The starting design is an 84-residue minibinder whose two helices lie against an S-protein homolog from Brassiceae.

Target sequence: MNYFVLFILVTSTYFGLNEACKKNQVEIHNQLGPGKVLQFHCRSGDDDIGVKTLNFNDVPYIIRFHDEIPNLTKWDCILRQGPKMEYSYDVQVYKAGPRLIPRCGQLRVWTAKIDGIYFTRKLSLPSGFALSWNKG

Starting binder sequence: DNQSKEYQNKMFEEYYKMIKKKVKLYEKFKKGFSKKQKLAVLEILLQATKELKEENEDFDFSKEQMKRLNKMEKKLKKLLKEAA

Structure prediction before any mutation:
């Protein structure tokens, strides 16, 4: 019995540990309109980027990360807009599912507009309406 | 660029080759495995193949790449029947 061969066959790849596995990206875009500011605060299990702002049409903010193999990676962002920051949503902007193959190079594009929050997971698809703002 | 065709093709080829290499290794050594071990290995490889097919939701794999994955899935299902 060759337990070494069996071990090789049943283990997940370490593909996510080398240079061929690009980091995943979450992008935050402000398309609220001229003069309008987007506030956002993103956190994962291990990271907190603090409160940030984007002016209308600023270069998007990009969060780059690899999935953590023993833990399922999750990112959440509180998005806020309005003159008193009264419109908000606590968005789960990324969640790794349980997988044998590590995810690499994933894209999650979140765009704030006046009527809601828009999303796409690949650039070949236009962003679509995903979430309505909560007032409060 | 995570959405470049170059990156997507490289990522596809590395995962596909890894699955293919493991299937070849399984076929070479399968006589030394119990029925339970054969089923466990083949279910893992089948699940990995299905997960790579699902990456098309996040990427734009070619028709040829998807055909290769469909053929691999078919082969793994056949190997599962033989091991059962």
């Amino acid at each position: 019995m060759n337990y070494f061969v069996l071990f090789i066959l049943v283990t997940s790849t370490y593909f996510g540990l080398n240079e061929a596995c690009k980091k995943n990206q979450v992008e935050i875009h402000n398309q609220l309109g001229p003069g309008k500011v987007l506030q956002f605060h993103c956190r994962s299990g291990d990271d907190d980027i603090g409160v940030k702002t984007l002016n209308f049409n600023d270069v998007p903010y990009i969060i780059r990360f690899h999935d953590e193999i023993p833990n399922l990676t999750k990112w959440d962002c509180i998005l806020r807009q309005g003159p008193k920051m009264e419109y908000s949503y606590d968005v789960q902007v990324y969640k790794a599912g349980p997988r044998l193959i590590p995810r690499c190079g994933q894209l999650r594009v979140w765009t704030a507009k006046i009527d809601g929050i828009y999303f796409t997971r690949k650039l070949s698809l236009p962003s679509g309406f995903a979430l309505s703002w909560n007032k409060g | 660029d995570n959405q470049s065709k170059e990156y997507q093709n490289k990522m596809f080829e590395e995962y596909y080759k890894m699955i293919k290499k493991k299937v070849k290794l399984y076929e070479k050594f399968k006589k030394g495995f119990s029925k339970k071990q054969k089923l466990a290995v083949l279910e893992i490889l089948l699940q990995a193949t299905k997960e790579l097919k699902e990456e098309n939701e996040d990427f734009d794999f070619s028709k040829e790449q998807m055909k290769r994955l469909n053929k691999m899935e078919k082969k793994l299902k056949k190997l599962l029947k033989e091991a059962a």

Every structure and binding outcome here comes from computation, not measurement. The binder's Leu25, Phe29, Phe33 and Val41 gather around a hydrophobic helix near the target's N-terminus. In the binder's second helix, Glu51, Glu55 and Asp58 face the target's Arg99, Arg108 and Arg121. The binder's N-terminal loop rests near target Gly105, Leu107 and Leu123. Each round changes the parent sequence, meaning the best design so far.

Round 1 makes I19E+E51V, and predicted affinity decreases sharply. In the parent, binder Ile19 has no consistent contact, whereas Glu51 forms a salt bridge with target Arg99 and hydrogen bonds to the backbone of target Leu100 and Ile101. Valine's side chain can do neither, a plausible cause, but the variant cannot be placed reliably on the target. Both changes are discarded.

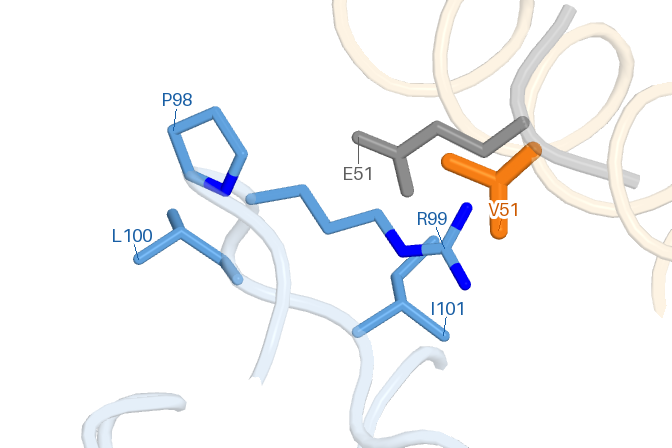
E51V beside target Arg99, Leu100 and Ile101, with the old side chain gray, the new one orange and target residues blue. Only one of the repeated predictions is pictured each time, with dashes for its possible hydrogen bonds; the text follows the consensus of the predictions, so the two can differ.

Round 2, Q3K+L52V+F59S, scores below the parent sequence and is dropped. Binder Gln3 lies against target Leu107, Lys122 and Leu123 and bonds to the Leu123 backbone, while lysine finds no lasting partner. Binder Ser59 loses phenylalanine's contact with target Gly105, and position 52 stays marginal. The losses at either 3 or 59 could explain the decline.

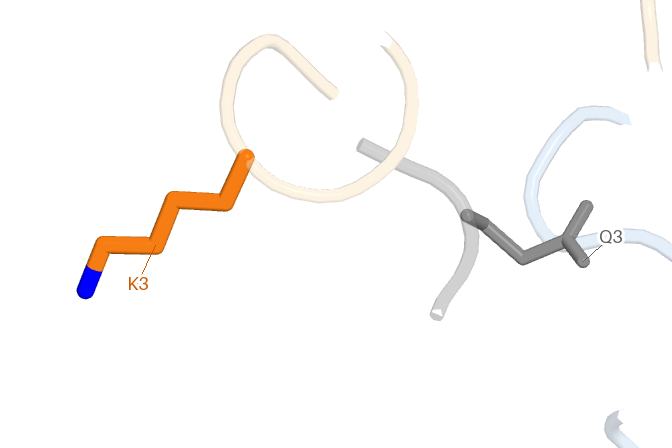
Q3K, with the old binder superimposed on the new pose and no target residue near enough to draw.

Round 3 tries E14D+I19V+D58L, giving a much poorer predicted binder that is not kept. Binder positions 14 and 19 make little or no contact before or after. Leu58 still touches target Gln106 but cannot reproduce aspartate's salt bridges to target Arg108 and Arg121. Leaving these arginines without that polar partner may account for much of the loss.

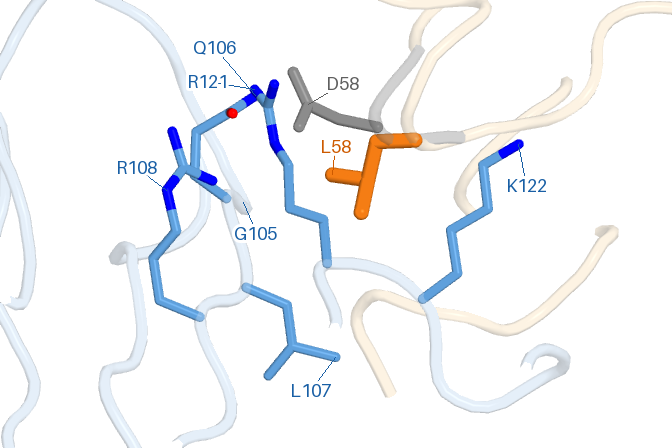
D58L among target Gln106, Arg108 and Arg121.

With N2I+Q37E+F59H in round 4, predicted affinity increases. Binder Ile2 gives up a hydrogen bond to the backbone of target Lys23 but adds packing against target Gln25 and Leu107. His59 keeps a ring against target Gly105 and hydrogen bonds to the backbone of target Cys104, something a phenyl ring cannot do. Glu37 retains target Leu6 and loses Met1. No change can be credited alone, and all three enter the parent sequence.

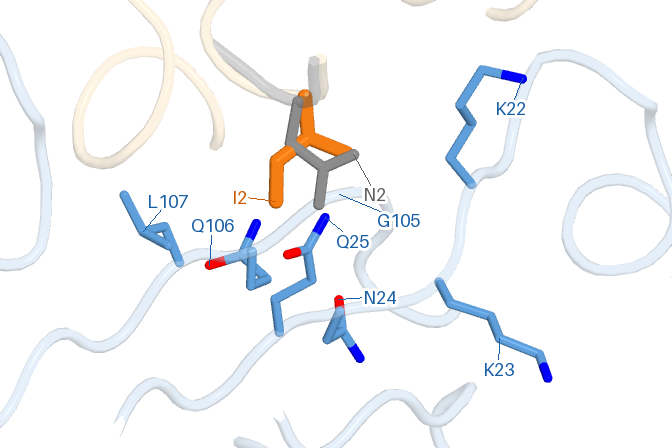
N2I near target Lys22, Gln25, Gly105 and Leu107.

In round 5, I44P+E55L leaves predicted binding about the same, so the parent stays. Proline loses binder Ile44's contact with target Val10. Leu55 exchanges a salt bridge to target Arg99 and a hydrogen bond to target Gln106 for packing against target Arg103. Neither original side chain appears essential, although proline usually suits a helix poorly.

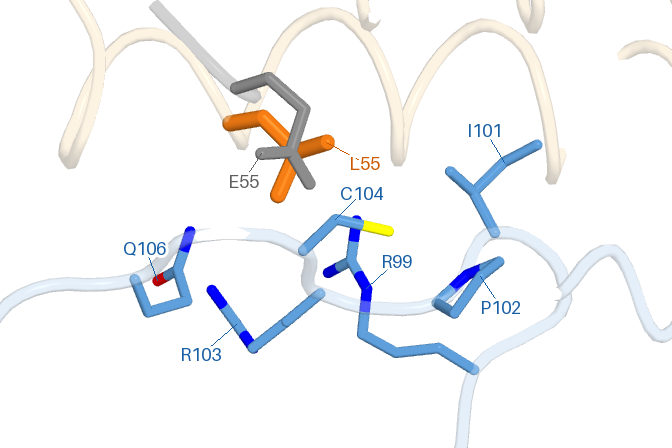
E55L with target Arg99, Arg103 and Gln106.

The round 6 combination, K10E+Y15F+H59Y, is predicted to weaken binding and is set aside. Reversing the charge of binder Lys10 removes its salt bridge to target Glu19 and may introduce repulsion. The binder's new Phe15 still meets target Phe15 and Ile101. Tyr59 keeps the bond to target Cys104 but loses the packing against Gly105, so positions 10 and 59 are both suspects.

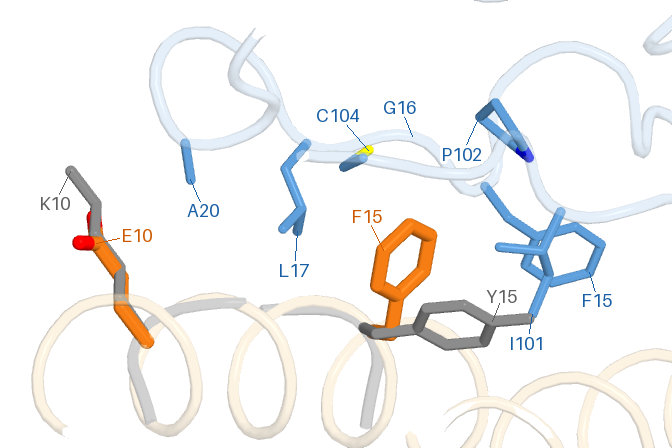
Y15F and K10E near target Phe15, Ala20, Ile101 and Cys104.

Round 7 introduces I2N+I44L+E55R and scores level with the parent sequence, which is retained. Binder Asn2 recovers its bond to the target Lys23 backbone, Leu44 touches target Val10 and Leu100, and Arg55 leaves target Arg99 for Arg103. New salt bridges from binder Glu54 and Glu57 to that Arg103 may compensate. The result hints that Ile2 is not the main source of the round 4 gain.

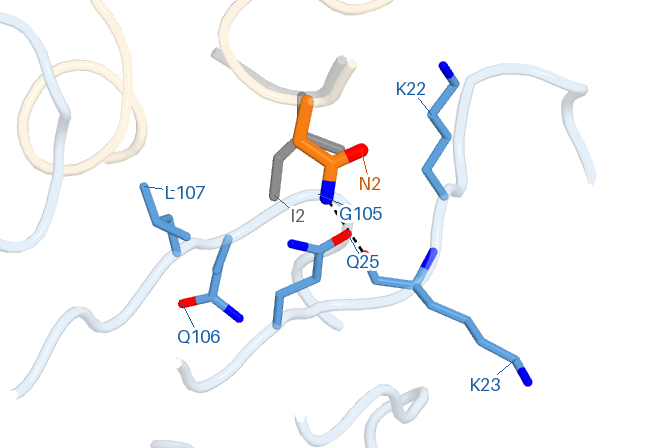
I2N beside target Lys22, Lys23 and Gly105.

Predicted affinity holds steady with Y15F+F29L in round 8, and neither change is adopted. The binder's ring at 15 stays against target Phe15 while trading target Ile101 for Cys104. Leu29 loses phenylalanine's contact with target Val5. In this parent, both the tyrosine hydroxyl and the ring at 29 seem dispensable.

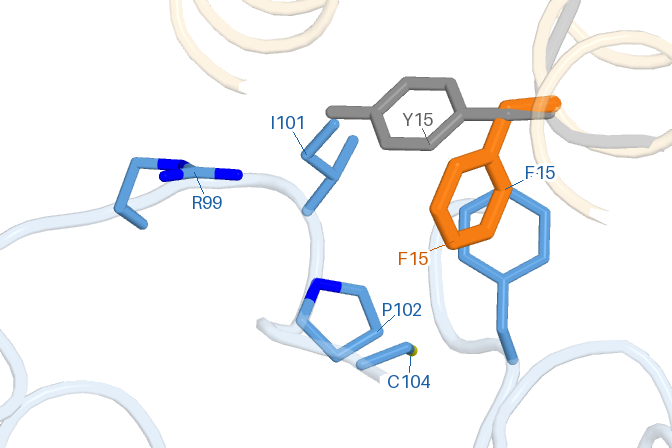
Y15F among target Phe15, Ile101 and Cys104.

Round 9 tests D58M+H59F, and predicted binding is far weaker, leaving the parent in place. Binder Met58 touches target Gln106 and Arg121 but forms no salt bridges. Phe59 loses histidine's hydrogen bond to target Cys104 and only grazes that loop. Neighboring polar contacts disappear together, so their costs cannot be separated.

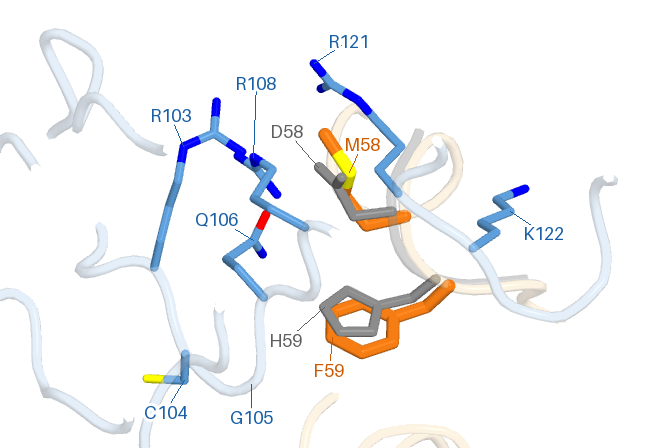
D58M and H59F with target Cys104, Gln106, Arg108 and Arg121.

Round 10, Y15A+E51T+E57Q, scores far below the parent sequence and is rejected. Alanine is too small to reach target Phe15 and Ile101 as binder Tyr15 does. Thr51 touches target Ile101 but loses glutamate's salt bridge and hydrogen bonds to that loop. Binder position 57 remains peripheral, which points to the other two changes.

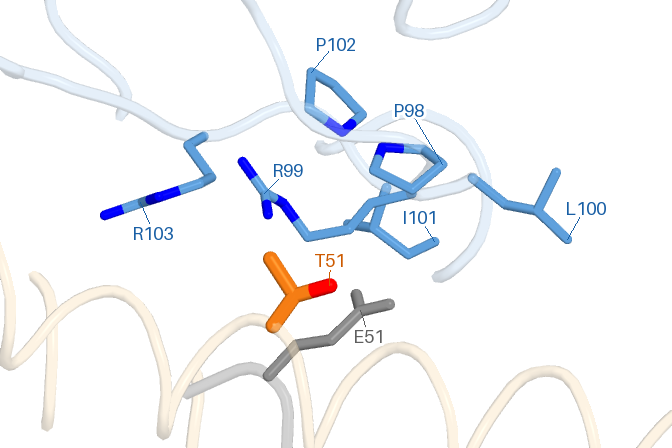
E51T beside target Arg99, Leu100 and Ile101.

F33W+L45V+E51L, in round 11, is a much poorer predicted binder and is also dropped. Binder Trp33 keeps its hold on target Leu6 and Leu9 and adds Val5, while position 45 has little contact to lose. Leu51 lies against target Arg99 and Ile101 without any of glutamate's polar bonds. Hydrophobic contact at this loop appears to be a poor substitute.

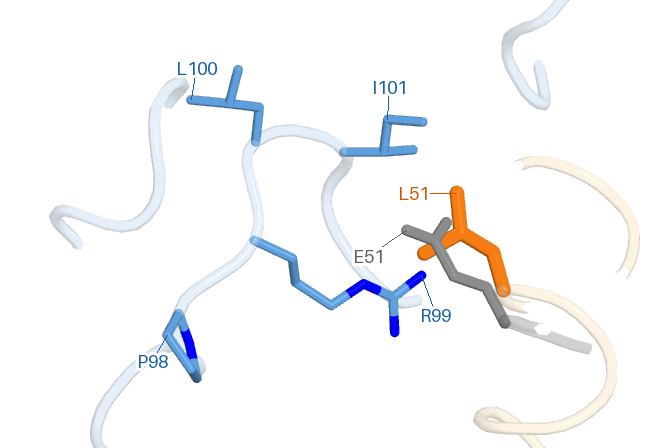
E51L and the target segment from Pro98 to Ile101.

In round 12, K21E+E55D is predicted to strengthen binding, and both changes join the parent sequence. Binder position 21 has no regular target contact with either side chain. The shorter Asp55 keeps the salt bridge to target Arg99 but loses the bond to Gln106. Elsewhere, binder Tyr15 gains a hydrogen bond to the target Phe15 backbone and contact with target Asn18, and binder Glu57 pairs with target Arg121. The changed residues' own contacts do not explain the gain, which may reflect subtly better seating.

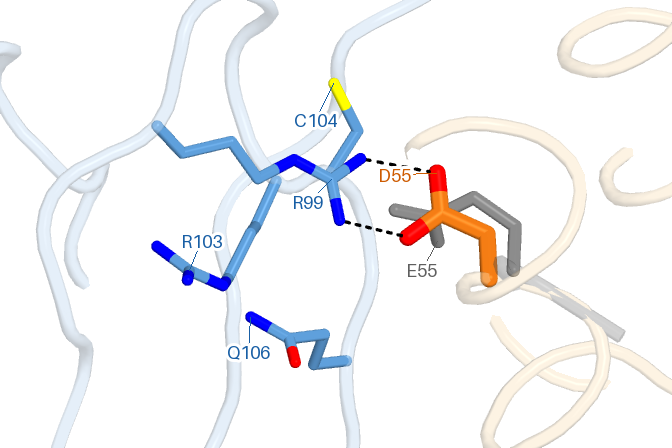
E55D near target Arg99, Arg103 and Gln106.

Round 13 makes Y7F+L25I+D58Y with little effect on predicted affinity, so the parent stands. Binder Phe7 keeps its packing but loses hydrogen bonds to the backbone of target Ala20 and Lys22, and Ile25 loses target Val5. Tyr58 replaces the salt bridges with packing against target Arg108 and Arg121. Aromatic rings can interact favorably with arginine, which may be why this variant fares better than those with leucine or methionine at 58. Binder Glu51 also loses its salt bridge, suggesting that its hydrogen bonds matter more.

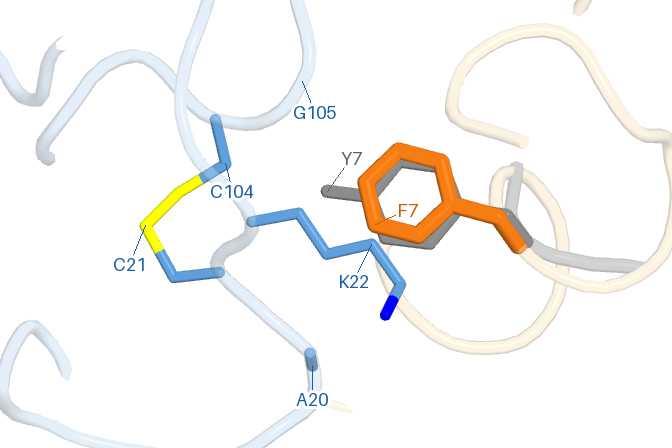
Y7F beside target Ala20, Lys22 and Gly105.

The variant in round 14, K22N+Y26N+E57I, scores about even with the parent and is not carried forward. Binder Asn22 loses lysine's bonds to the backbone of target Ile8 and Thr11, along with its packing nearby. Asn26 loses a faint contact with target Leu9, and Ile57 gives up the salt bridge to target Arg121. The binder shifts and its Glu54 pairs with target Arg99, perhaps offsetting these losses.

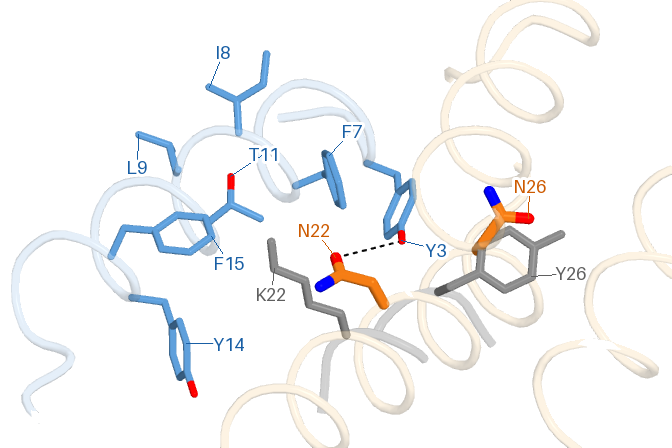
K22N and Y26N near target Phe7, Ile8, Leu9 and Thr11.

With Q3G+Y15E+E51L in round 15, predicted affinity decreases steeply, and the parent is kept. No reliable bound arrangement emerges, so only the old contacts offer clues. The changes remove the binder's glutamine beside target Leu123, its ring against target Phe15 and Ile101, and its carboxylate at the target's Arg99 loop. Any of these could contribute.

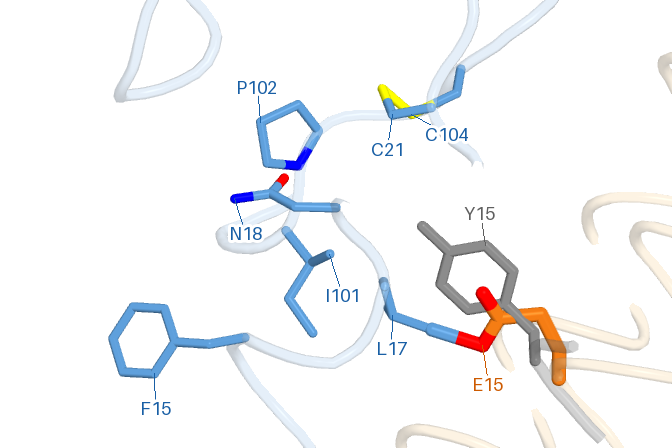
Y15E among target Phe15, Asn18, Ile101 and Pro102.

Round 16 applies Q3I+E54W, and predicted binding is weaker, so neither change is kept. Binder Ile3 still touches target Leu123 but loses the hydrogen bond to its backbone and the contact with target Leu107. Position 54 only brushes target Arg99 before and after. Losing Gln3 is the likelier cause, although binder Tyr15 also loses the contacts it gained in round 12.

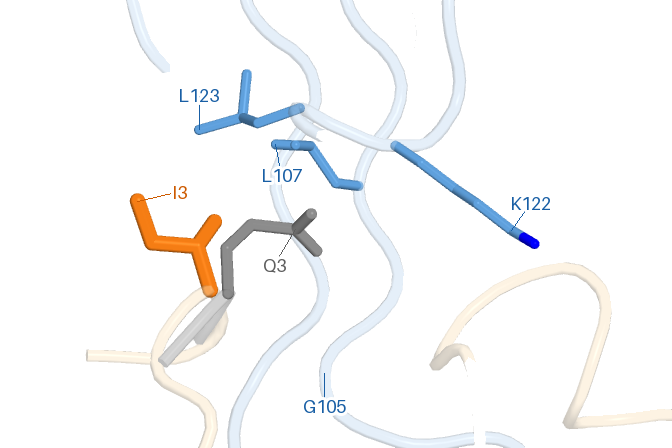
Q3I with target Leu107, Lys122 and Leu123.

The best design is the one from round 12. It carries N2I+K21E+Q37E+E55D+F59H and is a far better predicted binder than the starting design, with a confidently modelled interface.

Final binder sequence: DIQSKEYQNKMFEEYYKMIKEKVKLYEKFKKGFSKKEKLAVLEILLQATKELKEDNEDHDFSKEQMKRLNKMEKKLKKLLKEAA

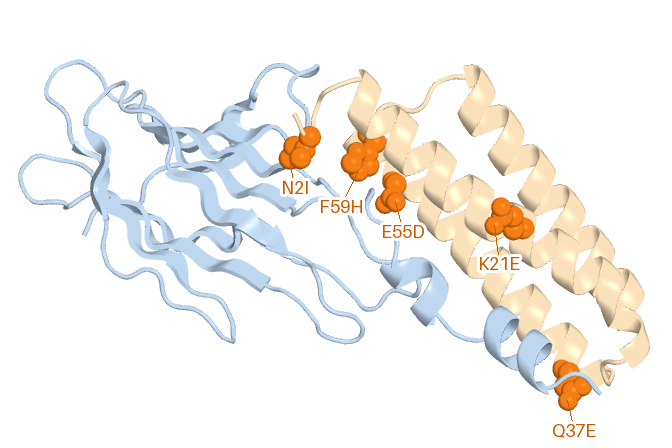
The whole final complex, with the target pale blue, the binder pale orange and side chains that differ from the start as orange spheres.

The predictions favor a binder that hydrogen bonds to the backbone of this target's loops and complements its arginines. The strongest case is binder Glu51, facing target Arg99 to Ile101: every variant with valine, threonine or leucine there scores far lower, though each has other changes too. The predictions also favor glutamine at binder position 3 for target Leu123, histidine at 59 for target Cys104 and Gly105, and an aromatic ring at 15 against target Phe15. Aspartate suits binder position 58, where tyrosine also appears acceptable, and Asp55 is favored together with Glu21. Binder positions 2, 22, 25, 26, 29 and 44 seem more forgiving.

On the same computed evidence, the binder changes to avoid are replacing Glu51, Gln3 or His59, putting a small or acidic residue at 15, and placing leucine or methionine at 58 beside the target's arginines.